# A minibinder against the helical face of gluconokinase

An arginine stands out on this face of Nocardiopsaceae gluconokinase, offering a binder both a charged tip and a long stem to lie against. Beside it, two helices present a patch rich in leucine and alanine.

Target sequence: MAGWRASRSRRALALMGVTGTGATGVARLLARALAAAYLEDATDPASADRAARIRRISGWLAEQRAGDVPVVLVCPALGREQRDILRDGDPGLYVVHLSAGREVLARRIRERPETRRAARLLEAQLARLEPLHDDEAGVVIDASASPAELLRRILVMVASPTRVPSVRNPNHPAVS

Starting minibinder, 64 residues: MEEIREELLELFRVFAKNFGDEDFEELLESFDEEELEFLIDLAKNDGRTFFIFIRLLIRSLRRR

Predicted complex (target, then binder):
Amino acid sequence: MAGWRASRSRRALALMGVTGTGATGVARLLARALAAAYLEDATDPASADRAARIRRISGWLAEQRAGDVPVVLVCPALGREQRDILRDGDPGLYVVHLSAGREVLARRIRERPETRRAARLLEAQLARLEPLHDDEAGVVIDASASPAELLRRILVMVASPTRVPSVRNPNHPAVS
Amino acid sequence: MEEIREELLELFRVFAKNFGDEDFEELLESFDEEELEFLIDLAKNDGRTFFIFIRLLIRSLRRR
């Protein structure tokens, strides 16, 4: 039941998506719509200081939670261990995985001016990204869709009344 | 960019009841070029998404 019971007044979202999925543009507007604190970790996931960075971001999440501030985080290439560390900072963190196939991502990268650098970053990200586990609060969204459609799907999700078990029978999600 | 901001401001006024113009004007000045271009494209080509965005934004600003 993790993450299903969300406060109506506060959201904490992490957009996970490798280069070429459109996560940054979508996340920036999402943060505007929620009046949320925004943080993007666009650094190389292979860097030696990654563990320290993830812990620092977890601390930032805790600070925002303590202030009852909504959050939109972009962190492109998270494995389960990193997501668990982030959730130590905010147990209600909801992960949106913008997922696309390698062939789709490769095509989008070939269309960029700096193809070699982008391809190298993509490979580092794909090597470290792990799919959401069944016990995690989150959703996978097909990033082959347009950025506008991705934004729409996330906005509809966050605009819906919460499906809080305490409002209805605990074994049935509330529908509003 | 100024033309895009003015067009968005007019659209925000259409969707927002009782929300002051000054608040929208300051808000749109804080948006960068990519955000403004994304929003105006939504307004022209995906009005449903634009409407949801505005509604959430107004709701969020009123909670502050």

All structures and binding outcomes here are predicted, and none is measured.

That arginine is the target's R32, surrounded at the start by binder residues S30, F31, E35 and F53. The binder's third and fourth helices cover the nonpolar patch. Each candidate mutates the running best, initially the starting design, and is compared with it.

## The nonpolar faces of helices 3 and 4

The first candidate combines L39K with L57I and is strongly disfavored by the calculation. Binder L39, in helix 3, originally rests on target L29, while L57, in helix 4, grazes target R32 and A33. The mutant cannot be placed reliably. A charge beside a leucine may be costly, but this pair does not separate the two effects.

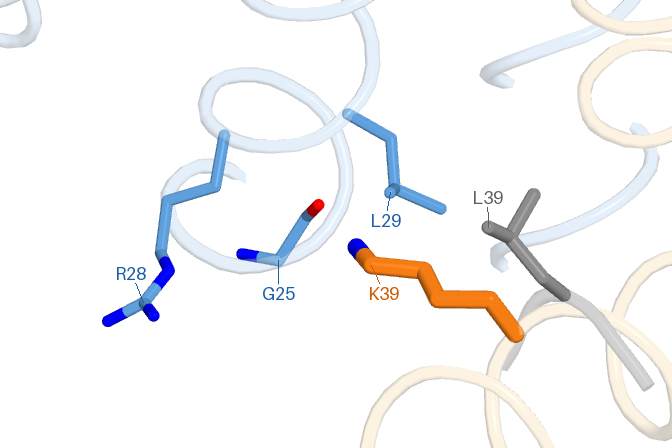
L39K overlaid on the earlier pose near target G25, R28 and L29, with the old side chain gray, the new one orange and target residues blue. Throughout, dashed lines are the polar contacts of just the one model drawn; the discussion ignores those that don't recur across predictions.

D32E with F53L underperforms badly in silico. The binder's loop residue D32 forms a salt bridge with target R28, whereas the longer glutamate finds no lasting partner. In helix 4, F53 spans target L29, R32 and A33, but leucine meets target L155 instead, and the binder shifts. Keeping charge and hydrophobicity is apparently not enough when reach and shape change.

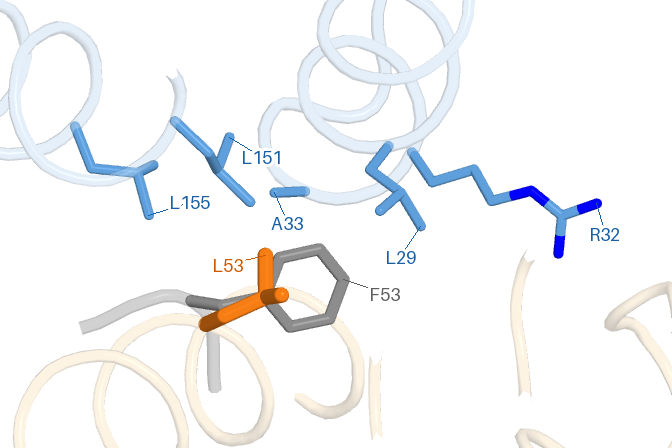
F53L with target L29, R32, A33, L151 and L155.

A candidate carrying L42Q and L56S is far less likely to bind, by the model. Binder L42 sits against target A148, and L56 against target L155 and A159. With both made polar, no dependable complex emerges, plausibly because these nonpolar target side chains lose their cover.

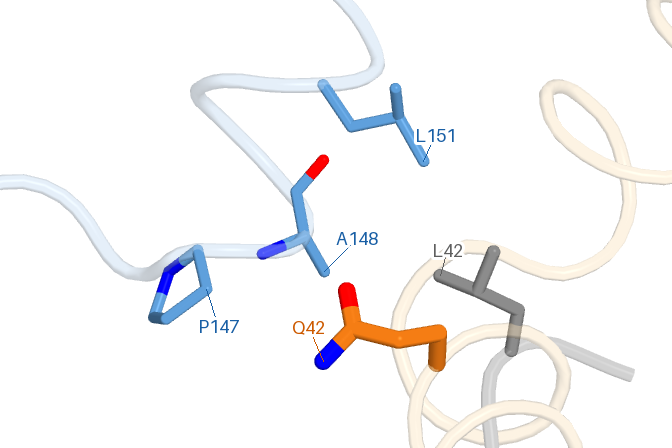
L42Q overlaid on the earlier pose beside target P147, A148 and L151.

Together, F38L and L39K are expected to hurt greatly. Binder F38 lies across target G25, L29, P147, A148 and L151, linking both helices, and L39 adds to the cover on L29. The model cannot settle on a placement. Both candidates containing K39 fare poorly, which casts suspicion on the lysine without isolating it.

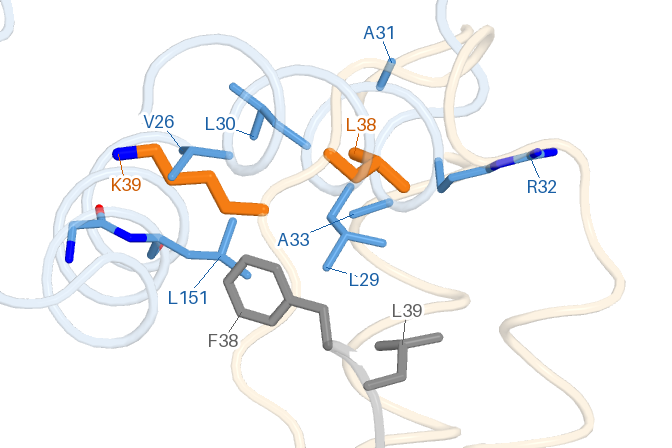
F38L and L39K overlaid on the earlier pose, with target residues including V26, L29, R32 and L151.

L57I alone is far inferior by the score. Isoleucine turns a glancing contact into a firmer one with target A33, but binder E35 loses its salt bridge to target R28, L39 leaves target L29, and F53 leaves target R32. Branching near the backbone may disturb how helix 4 sits. This mutation could account for the first candidate's result without any effect from lysine.

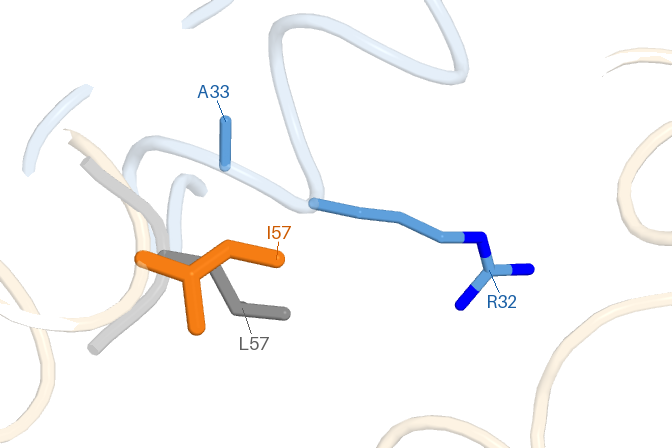
L57I beside target R32 and A33.

## The arginine rim and the interface edges

S60N, late in helix 4, is about neutral by the score and is not kept. Like serine, asparagine hydrogen-bonds to the backbone of target A33 and touches target L34. Some contacts elsewhere rearrange, but either small polar side chain seems able to do this job.

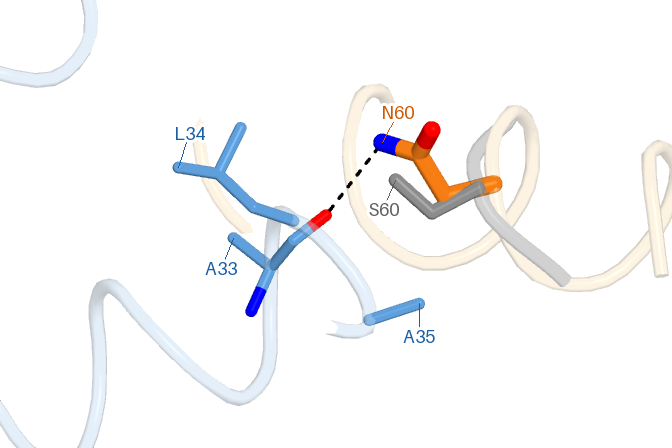
S60N with target A33, L34 and A35.

The calculation heavily disfavors F31N. From the loop before helix 3, the binder's phenylalanine lies against target R32, and with asparagine there is no trustworthy binding arrangement. An aromatic ring offers arginine a broad face that a small amide probably cannot replace.

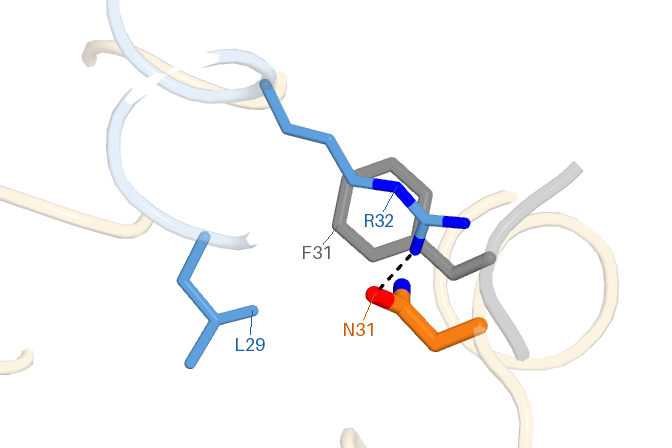
F31N near target L29 and R32.

S30E, in helix 2, underperforms in silico. The backbone hydrogen bond to target R32 survives, and serine's side-chain hydrogen bond becomes a salt bridge. However, binder F53 moves from target R32 to L155, and T49 loses target L151. The new charge pair may not repay the disturbed packing.

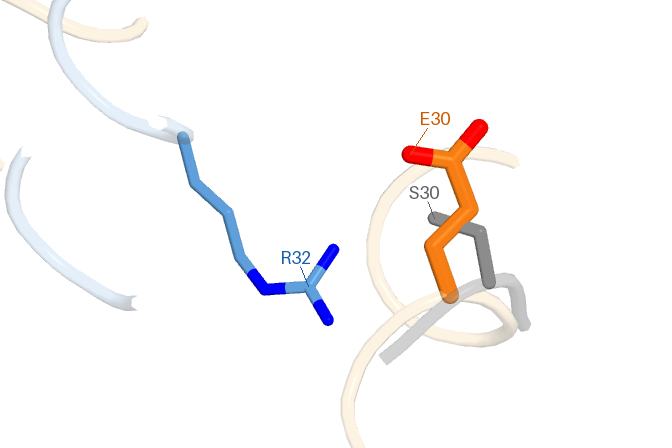
S30E beside target R32.

R64Y, at the binder's C-terminus, is expected to hurt. Arginine hydrogen-bonds to the backbone of target A35, while tyrosine makes no persistent contact. A long, flexible donor seems better suited to this edge than a rigid ring.

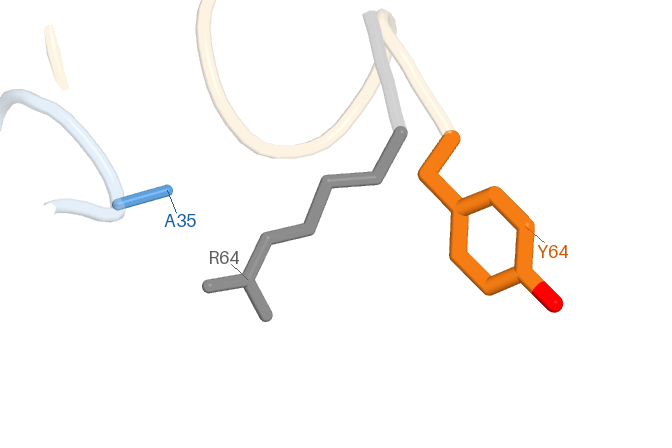
R64Y near target A35.

With D46S, the binder is much less likely to bind, by the model. D46, in the loop between helices 3 and 4, only brushes target A148, yet the serine variant has no reliable placement. The contacts do not explain so large a loss.

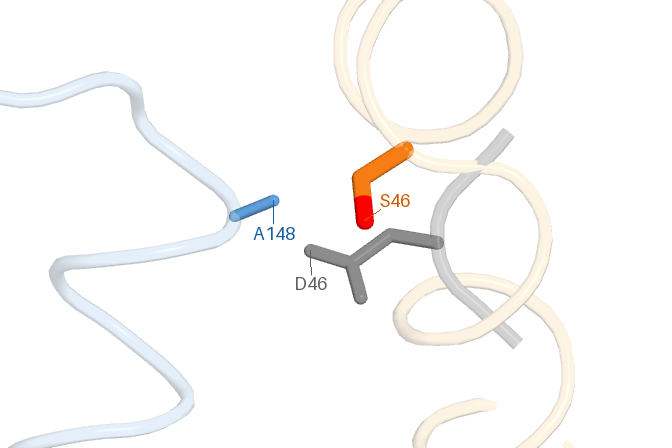
D46S near target A148.

## The surface around target L29 and its flanks

F38I paired with L56R comes out about level in silico and is not adopted. Isoleucine keeps most of the ring's partners, exchanging target L151 for V26. Arginine leaves the leucine's partners, target L155 and A159, to touch target A33 and hydrogen-bond to its backbone. The binder shifts, bringing its E34 onto target G25. A level result could mean two neutral mutations or opposing effects.

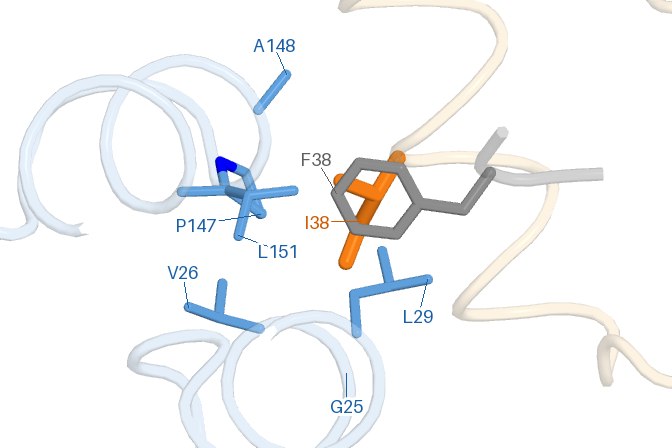
F38I among target G25, V26, L29, P147, A148 and L151.

F31E is far inferior by the score. Glutamate could in principle pair with target R32, where the ring rests, but no convincing complex is predicted. Taken with F31N, this suggests that the position needs a broad packing surface more than a complementary charge.

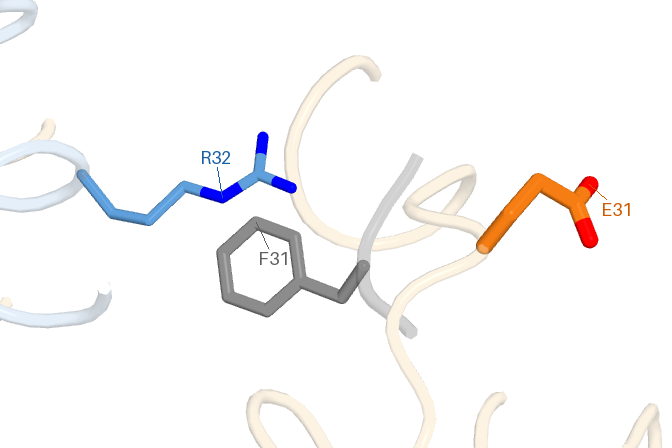
F31E overlaid on the earlier pose beside target R32.

Combining F38R and I52L is expected to hurt severely. The original binder residues cover the patch around target L29 and L151 and the nearby L155, respectively, and the mutant's position is uncertain. Burying arginine among nonpolar residues is a likely cost, though I52L may contribute.

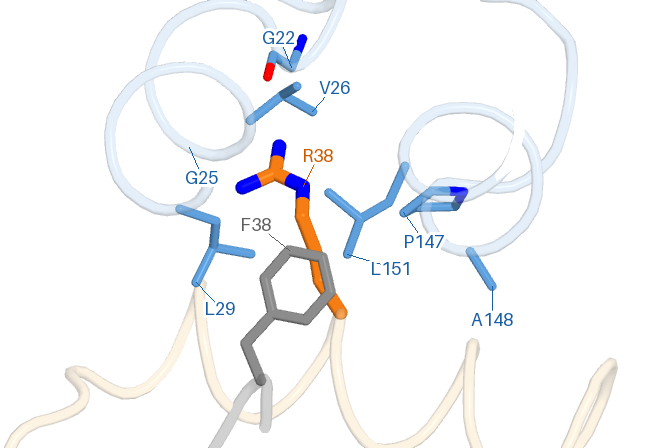
F38R with target residues including G25, L29, P147 and L151.

L57E is strongly disfavored by the calculation. Leucine only skims target R32 and A33, yet glutamate leaves the binder without a well-defined placement. Since nonpolar isoleucine also does poorly, leucine's particular shape may matter, perhaps in supporting the binder's own fold.

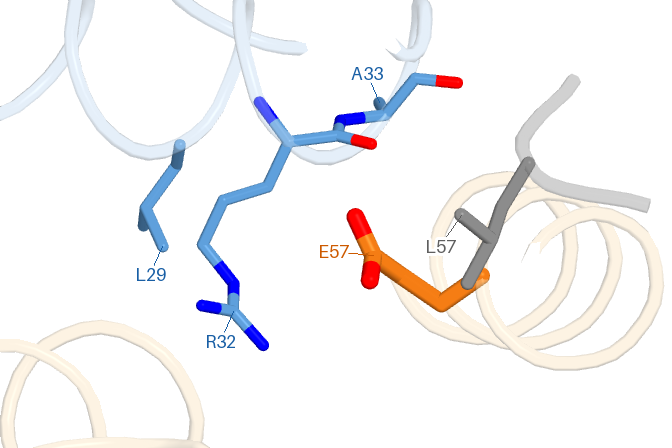
L57E near target L29, R32 and A33.

E35T with D46M underperforms by a wide margin in silico. Binder E35, in helix 3, forms salt bridges with target R28 and R32 and leans on L29, while D46 lies at the fringe by target A148. No reliable complex remains. Threonine lacks glutamate's charge and reach, but replacing D46 with serine is already damaging, so either mutation could be responsible.

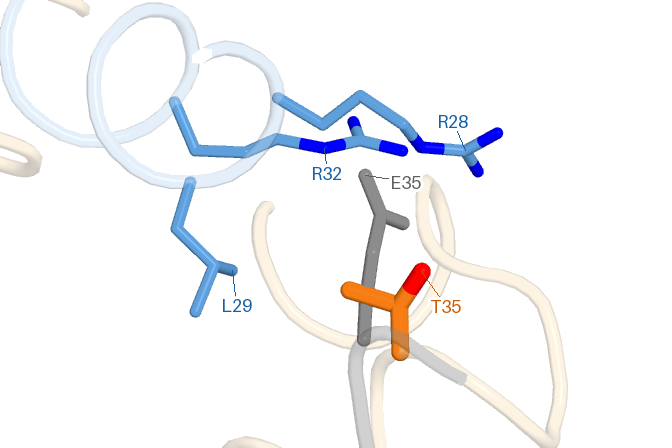
E35T overlaid on the earlier pose with target R28, L29 and R32.

F38I on its own is favored by the calculation and becomes the running best. The smaller, still nonpolar side chain fits against target G25, V26, L29, P147 and A148. As the binder shifts, its F31 reaches target L29, and its E34 meets target G25 and hydrogen-bonds to the backbone there. These gains seem to outweigh the loss of binder E35's bridge to target R28, T49's contact with target L151 and I52's with target L155. Glycine has no side chain, so trimming the ring may allow a closer approach. The comparison also implies that L56R cancels this benefit in the earlier pair.

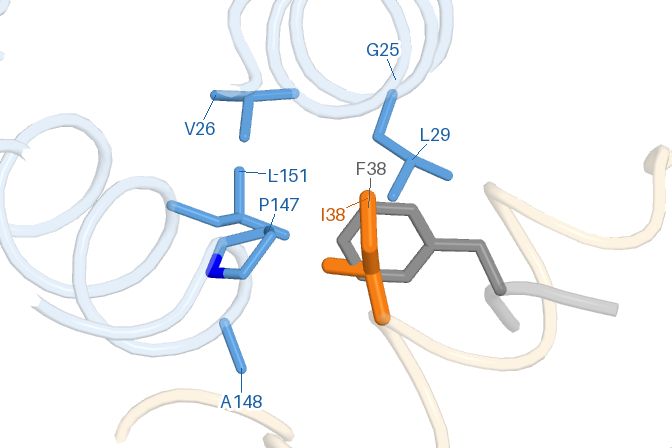
F38I against target G25, V26, L29, P147, A148 and L151.

Adding E35A and R59L makes the new running best far less likely to bind, by the model. Alanine still touches target L29 but gives up the contact with target R28 and the salt bridge to R32. Binder S30 also loses its backbone hydrogen bond to target R32, and E34 its bond to target G25. Position 59, in helix 4, has no steady partner either way, so E35A is the likelier cause, though it is not tested alone.

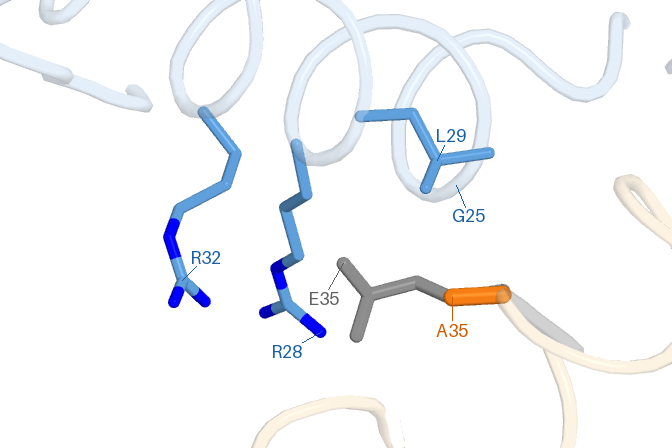
E35A with target G25, R28, L29 and R32.

F31Y together with D41L is superior by the score, and both are kept alongside F38I. Tyrosine preserves the aromatic contact with target L29 and R32. In helix 3, leucine touches target A148 more lightly than aspartate does. Binder I52 gains target A159 and S60 gains target A35, while I38 loses target V26. Neither mutation can be credited separately, and the local contacts do not clearly explain the gain.

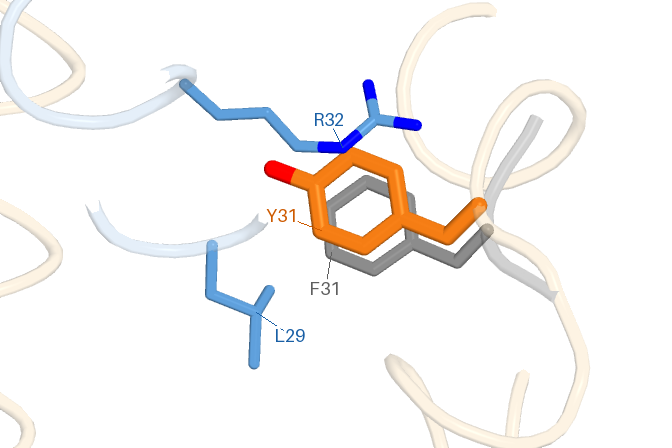
F31Y beside target L29 and R32.

## The interface as a whole

The overall best design carries F31Y, F38I and D41L. It is far superior to the start by the score, and its interface is predicted with confidence.

Final sequence: MEEIREELLELFRVFAKNFGDEDFEELLESYDEEELEILILLAKNDGRTFFIFIRLLIRSLRRR

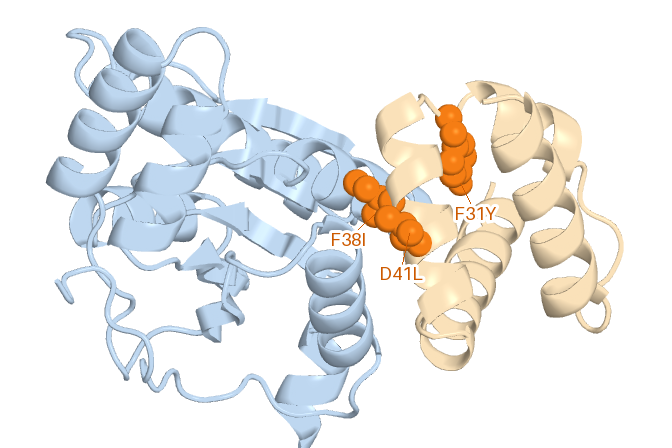
The final complex, with the target pale blue, the binder pale orange and the side chains changed by F31Y, F38I and D41L as orange spheres.

The predictions favor a binder that surrounds target R32 with an aromatic ring at position 31, a hydrogen-bonding serine at 30 and glutamate at 35, while binder D32 and E35 pair with target R28. Between target L29 and P147, they prefer compact, nonpolar isoleucine to phenylalanine at 38, with binder E34 reaching the backbone of target G25. Binder L39, L42, I52, F53, L56 and L57 supply the remaining hydrophobic cover, although most are changed only in pairs. Position 60 accepts serine or asparagine.

The calculations argue against replacing the ring at binder position 31 with an amide or acid, putting polar or charged residues on the nonpolar face, or introducing glutamate at 30 or tyrosine at 64. They also favor keeping binder D46 and L57, which matter more than their faint starting contacts suggest.